Interviewer: The target is a DUF2845 domain-containing protein from Eubacteriales, possibly just one domain of it, and the binder is a helical minibinder.

The target sequence: MTYWGWLLVGIALLLTALSGTQTSLCQRMRSIPVYRGLTYWEVQQIAKAAPTSITPCGEDTIRRWVSGRYQIALRFNRYDVCLGVEEEIDG

The starting binder: NIKRRIIRRVIRRVRRRYRRIQRRRKQLEQQPHLSERQKRLILLLILEDLYEIIITILKGITAILIVEDFEENGASEGARKLAEDFALAVVDN

Predicted complex (target, then binder):
Amino acid sequence: MTYWGWLLVGIALLLTALSGTQTSLCQRMRSIPVYRGLTYWEVQQIAKAAPTSITPCGEDTIRRWVSGRYQIALRFNRYDVCLGVEEEIDG
Amino acid sequence: NIKRRIIRRVIRRVRRRYRRIQRRRKQLEQQPHLSERQKRLILLLILEDLYEIIITILKGITAILIVEDFEENGASEGARKLAEDFALAVVDN
Repeated sequence: MTYWGWLLVGIALLLTALSGTQTSLCQRMRSIPVYRGLTYWEVQQIAKAAPTSITPCGEDTIRRWVSGRYQIALRFNRYDVCLGVEEEIDG
Repeated sequence: NIKRRIIRRVIRRVRRRYRRIQRRRKQLEQQPHLSERQKRLILLLILEDLYEIIITILKGITAILIVEDFEENGASEGARKLAEDFALAVVDN
């Protein structure tokens, strides 16, 4: 095994670290100026993850995404349309 | 043979993202009533898929070079197998 082989392994690990979600959840969610009217599907495409938790609230649901110190909770009606931001924490 | 497997996985991943980009591009062209916010969302998703295509191609090239280096430098059969498994894992992640 050569030193060049280990350099290539290092490059592969760097590329893996750059892969996947190249932006943070915070950056992705803050790219949306207005949430009202977005469907759950549109929101999940931007978040690139399922909600961390889903809490029923009458006919509505509150869906929360958590990543590190950042959290955002969105309220959706029974038709999966976002009614607005319930809570956003950037700790 | 391992290089062919790496290339096939890269092509599969790139093709999947390319098809998604084409679907979203058609949404922009065929649904002019979309709000400005919806258009920016679709464009953001397209840009992220393009970035991932570039990264996937670079990972494939690097994986092939790793396998070639281990083969050329007479690494043991165990080491070459480990390199092959690592190369496939890099492309898959």

Where do they meet?

Designer: The binder's second and third helices cover a hydrophobic target helix bearing Leu8, Val9, Ala12 and Leu15. Contacts continue past the target's polar loop around Gln22 to its Pro33, Ile46 and Lys48. Every structure and outcome here is a computed view of the interface, with no laboratory measurement behind it.

Interviewer: What does Tyr51Gln/Thr62Ala do to the binder?

Designer: It comes out behind in the prediction. Tyr51 hydrogen-bonds to the target's Leu18 backbone and rests against its Gln22, while Thr62 meets target Ile11 and Ala12. Both replacements are smaller, which may loosen the fit, but the complex is too uncertain to tell.

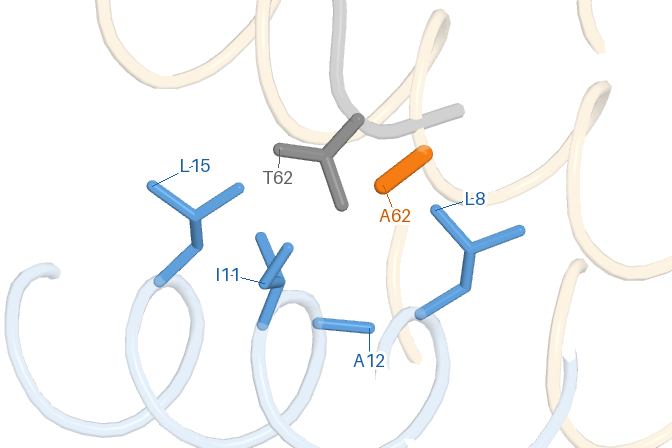
Thr62Ala near target Ile11 and Ala12, with the old side chain gray, the new one orange and target residues blue. Throughout, dashed lines are the polar contacts of just the one model drawn; the text follows the consensus of the predictions, so the two can differ.

Interviewer: And Tyr51Leu/Leu65Phe?

Designer: Predicted binding is worse, with no reliable placement. Leucine cannot make tyrosine's side-chain hydrogen bond, and phenylalanine adds bulk where Leu65 touches target Leu8. Either could be responsible.

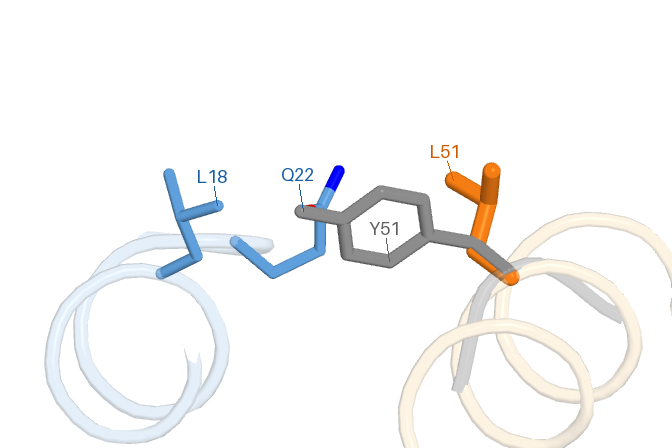
Tyr51Leu beside target Leu18 and Gln22.

Interviewer: How about Asp69Tyr?

Designer: The prediction is about level. Aspartate's hydrogen bonds to target Thr2 and the Gly5 backbone give way to a ring lying against target Trp4, Gly5 and Leu8. The trade appears even, and Asp69 stays.

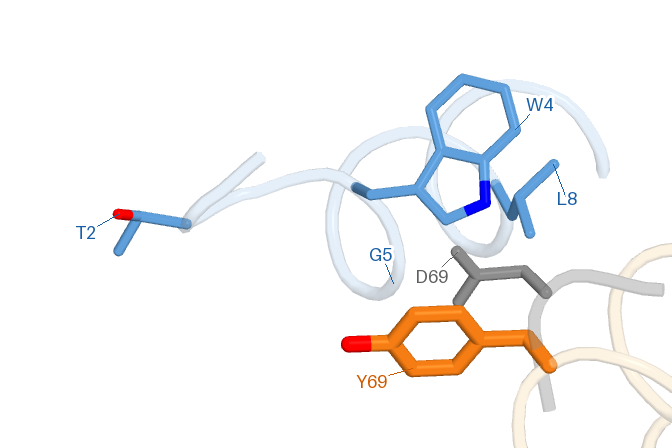
Asp69Tyr among target Thr2, Trp4, Gly5 and Leu8.

Interviewer: What happens with Tyr51Gln/Val90Gln?

Designer: This design falls behind in the prediction, and its position is uncertain. Besides losing the tyrosine, it puts a polar amide where Val90 covers target Ala12, plausibly a poor match for that nonpolar surface.

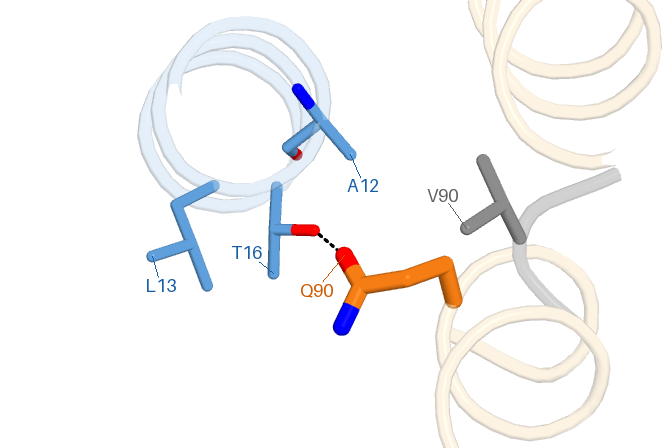
Val90Gln near target Ala12, Leu13 and Thr16.

Interviewer: And Ile66Asp?

Designer: It is predicted to bind worse. Ile66 sits against target Leu8 and Val9, and with aspartate no dependable arrangement emerges. Burying a charge among hydrophobic side chains is the likely cost.

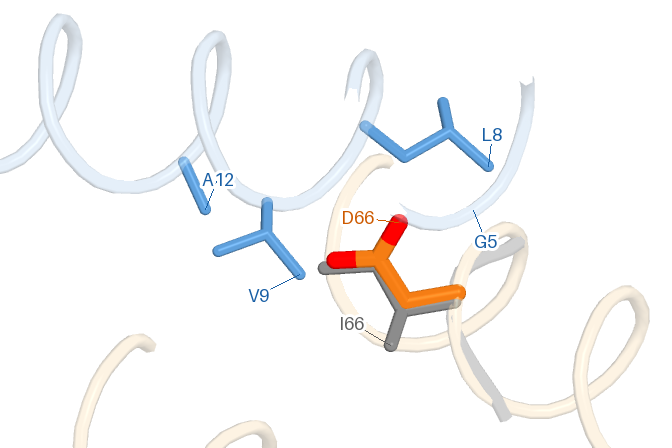
Ile66Asp laid onto the earlier pose, by target Leu8 and Val9.

Interviewer: What about Arg37Thr/Tyr51Glu?

Designer: The pair trails in the prediction, without a trustworthy pose. Threonine may be too short to reach target Pro33 as Arg37 does, and glutamate swaps a ring for a charge. Every design replacing Tyr51 so far has come out behind, though always with another substitution present.

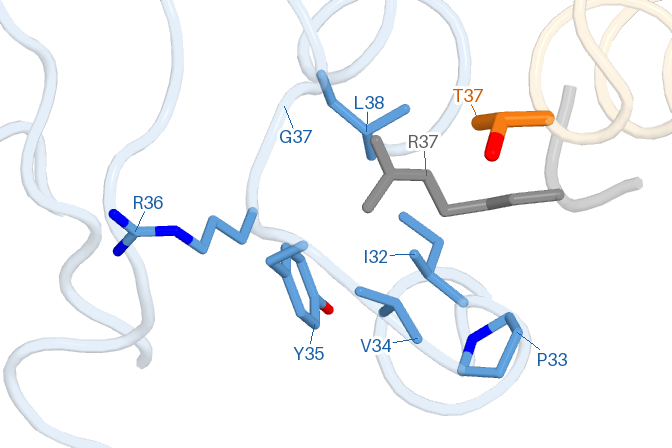
Arg37Thr by the target stretch from Ile32 to Leu38.

Interviewer: How does Leu44Val/Phe86Arg fare?

Designer: Worse, by the prediction, and the docking is unresolved. Leu44 has no consistent target contact, whereas Phe86 covers target Val9, Ala12 and Leu13. I suspect the charge on that greasy patch, although valine is also a poorer helix former.

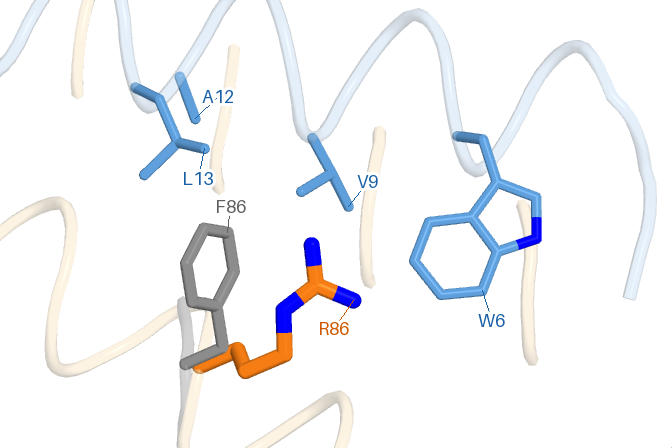
Phe86Arg laid onto the earlier pose, near target Val9, Ala12 and Leu13.

Interviewer: And Ile66Leu?

Designer: Predicted binding hardly changes. Leucine keeps target Leu8 and Val9 and also touches its Gly5. Set beside the aspartate, this suggests that hydrophobicity matters here more than exact shape. Ile66 is retained.

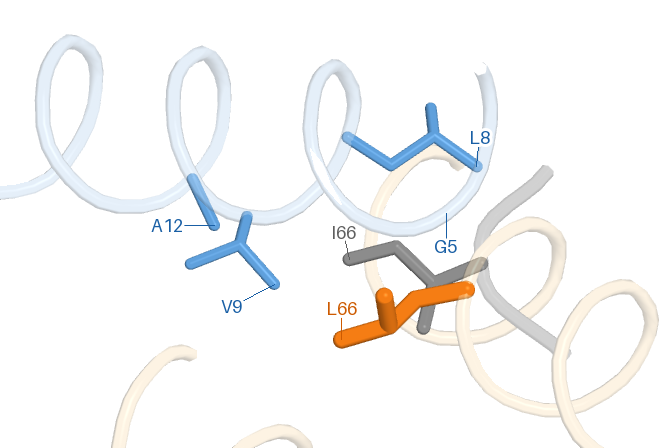
Ile66Leu with target Gly5, Leu8 and Val9.

Interviewer: What comes of Arg37Phe/Leu58Trp?

Designer: The prediction puts it behind and cannot place it firmly. A ring could suit target Pro33, but tryptophan might crowd the spot where Leu58 meets target Leu15. Their effects cannot be separated.

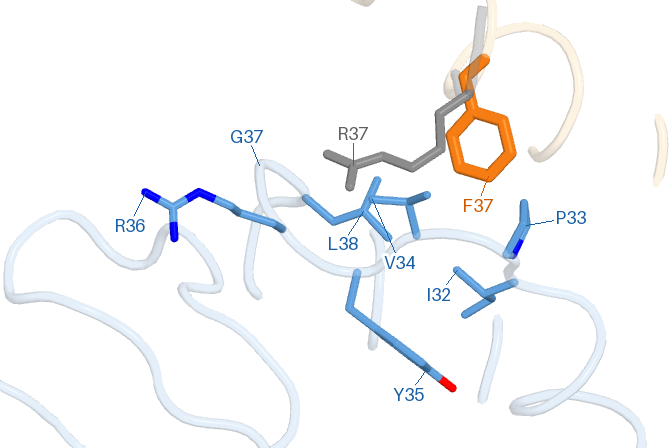
Arg37Phe near target Ile32, Pro33 and Val34.

Interviewer: And Leu45Ile?

Designer: It roughly ties in the prediction. Leucine only grazes target Gln45 and Ile46, while isoleucine leans on target Lys48. This similar side chain brings no evident benefit and is not kept.

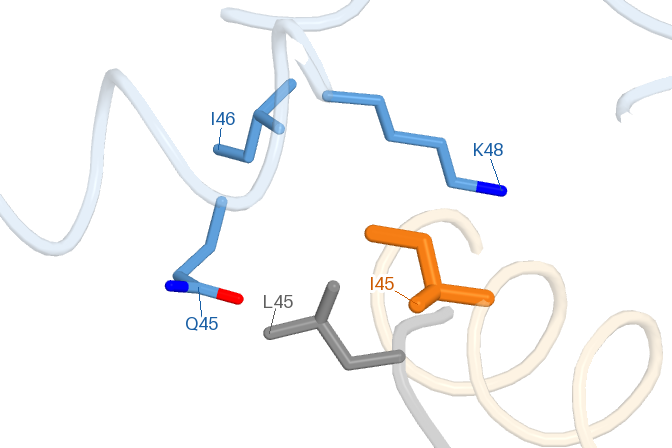
Leu45Ile beside target Gln45, Ile46 and Lys48.

Interviewer: What about Asp69Phe?

Designer: The predicted result is essentially unchanged. Like tyrosine, phenylalanine exchanges aspartate's hydrogen bonds for contact with target Trp4, Gly5 and Leu8, so the hydroxyl seems unimportant.

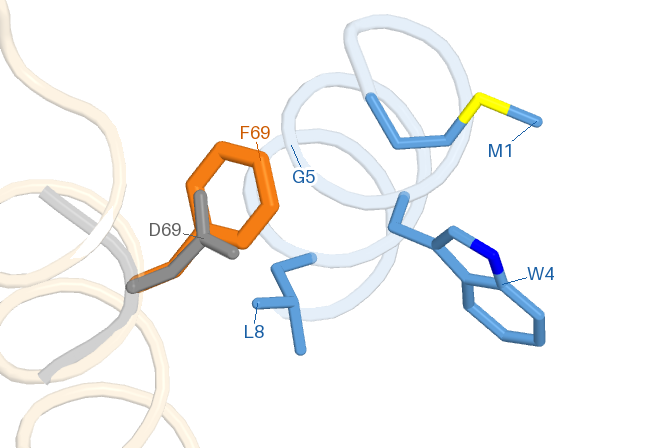
Asp69Phe near target Trp4, Gly5 and Leu8, with the old binder laid onto the new pose.

Interviewer: And Leu58Phe/Leu65Glu?

Designer: It is predicted to bind worse, with no settled pose. Glutamate brings charge to the contact with target Leu8, and phenylalanine adds bulk by target Leu15. Either might hurt. The starting binder remains the best design so far.

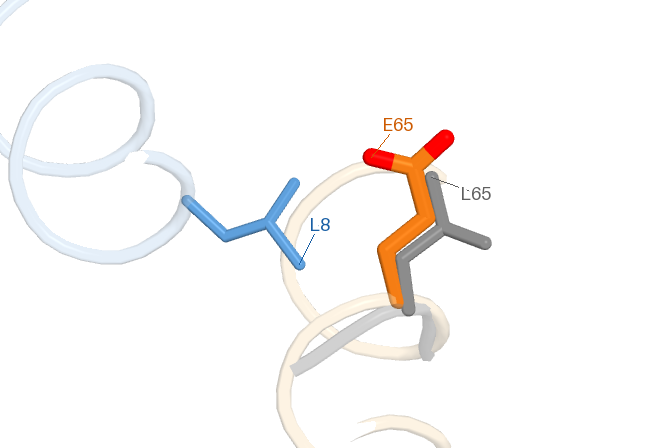
Leu65Glu laid onto the earlier pose, next to target Leu8.

Interviewer: What does Arg23Leu do?

Designer: It comes out far ahead in the prediction and becomes the best design so far. Arg23, in the binder's first helix, has no lasting target contact, but leucine nestles against target Trp41, Glu42, Gln45 and Ile46. Binder Arg19 and Arg20 also gain contacts, while binder Glu52 lets go of target Gly20. The nonpolar side chain seems to give this helix a foothold.

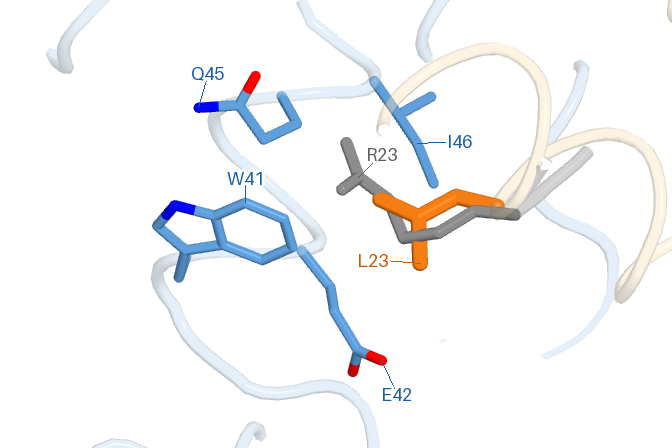
Arg23Leu against target Trp41, Glu42, Gln45 and Ile46, with the old binder laid onto the new pose.

Interviewer: Building on that, Gln27Lys/Leu41Ile?

Designer: Predicted binding is much worse. Binder Gln27 rests on target Pro33, whereas lysine merely brushes target Trp41. The binder shifts, and its position 41 leaves target Gln27, Arg30 and Ser31 for Leu38 and Ile46. The added charge or the altered branching could be unseating it.

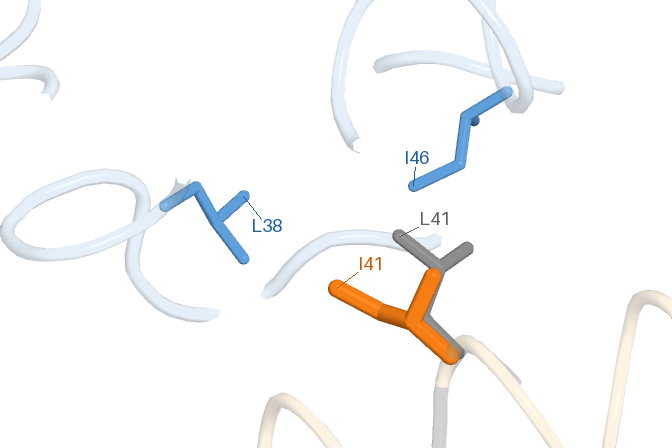
Leu41Ile near target Leu38 and Ile46, with the old binder laid onto the new pose.

Interviewer: And Gln38Met?

Designer: It lands far behind in the prediction, with no reliable pose. Gln38 hydrogen-bonds to the target's Arg30 backbone and touches its Pro33. Methionine is similar in size but cannot donate that bond, which probably helps position the binder.

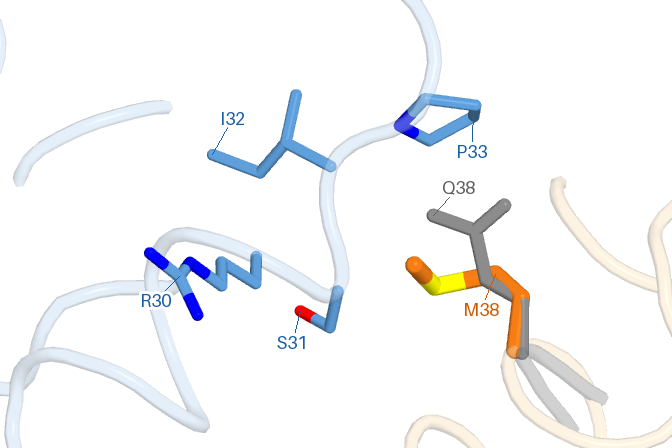
Gln38Met laid onto the earlier pose, near target Arg30 and Pro33.

Interviewer: How about Arg20Thr?

Designer: This is predicted to bind better and is carried forward with Leu23. Arginine lies against target Gln45, Ile46 and Lys48, bringing two positive charges together. Threonine scarcely reaches the target, so relief from repulsion apparently outweighs the lost contact.

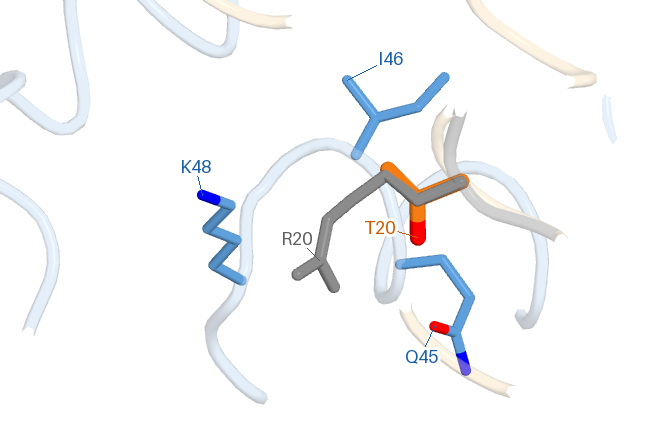
Arg20Thr beside target Gln45, Ile46 and Lys48.

Interviewer: What does Gln38Met do with Thr20 in place?

Designer: It comes out behind in this prediction too. Here methionine does settle against target Arg30 and Ser31, but the backbone hydrogen bond is gone. Packing alone seems a poor replacement, so Gln38 stays.

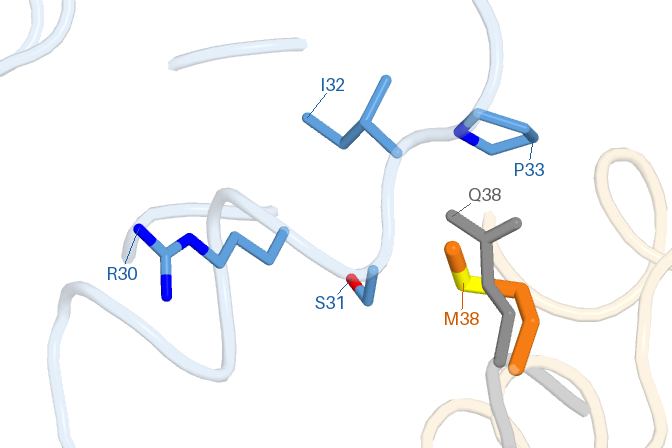
Gln38Met by target Arg30, Ser31 and Pro33.

Interviewer: And Gln27Phe/Gln31Asn?

Designer: The pair moves ahead in the prediction and is kept. Where binder Gln27 touches just target Pro33, phenylalanine reaches target Ile32, Pro33, Leu38 and Ile46, a hydrophobic cluster well suited to a ring. Asn31, in a binder loop, preserves glutamine's contact with that proline. Phenylalanine is the likelier contributor, but neither substitution appears alone.

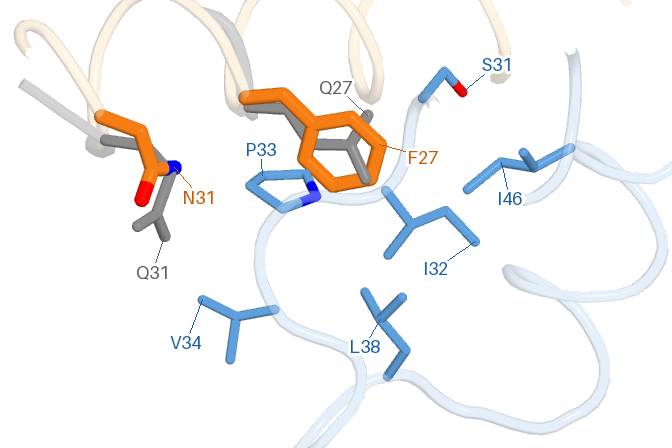
Gln27Phe/Gln31Asn with target Ile32, Pro33, Leu38 and Ile46.

Interviewer: Which design is best overall?

Designer: That last one, carrying Arg20Thr/Arg23Leu/Gln27Phe/Gln31Asn. It is predicted to bind far better than the start, and its interface is modelled with confidence.

Its sequence: NIKRRIIRRVIRRVRRRYRTIQLRRKFLEQNPHLSERQKRLILLLILEDLYEIIITILKGITAILIVEDFEENGASEGARKLAEDFALAVVDN

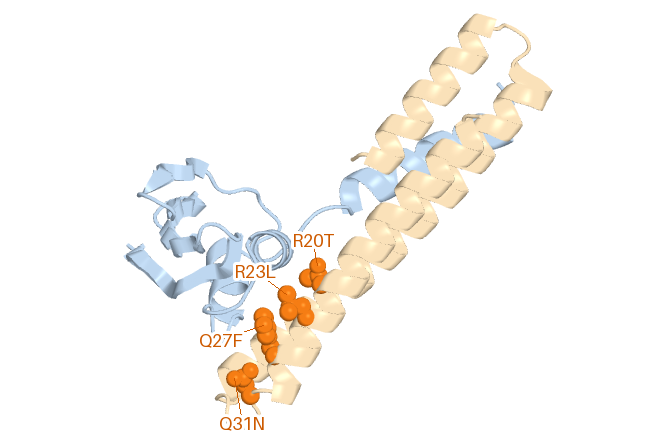
The final complex, with the target pale blue, the binder pale orange and side chains that differ from the start as orange spheres.

Interviewer: So what does this target want from a binder?

Designer: The predictions favor covering two hydrophobic areas. Along the target's first helix, binder Leu58, Thr62, Leu65, Ile66, Phe86 and Val90 supply uncharged, mostly nonpolar side chains. Around target Pro33 and Ile46, they favor leucine at binder position 23 and probably an aromatic ring at 27.

Between these areas, they favor keeping binder Gln38 and, less certainly, Tyr51, both hydrogen-bonded to target backbone. Binder Glu48, Asp49 and Glu52 form salt bridges with target Lys48 in the final model, while position 69 tolerates aspartate or an aromatic ring.

What they disfavor is charge against the hydrophobic helix, clearest at binder position 66, losing the hydrogen bond at 38, and a positive side chain at 20, beside target Lys48.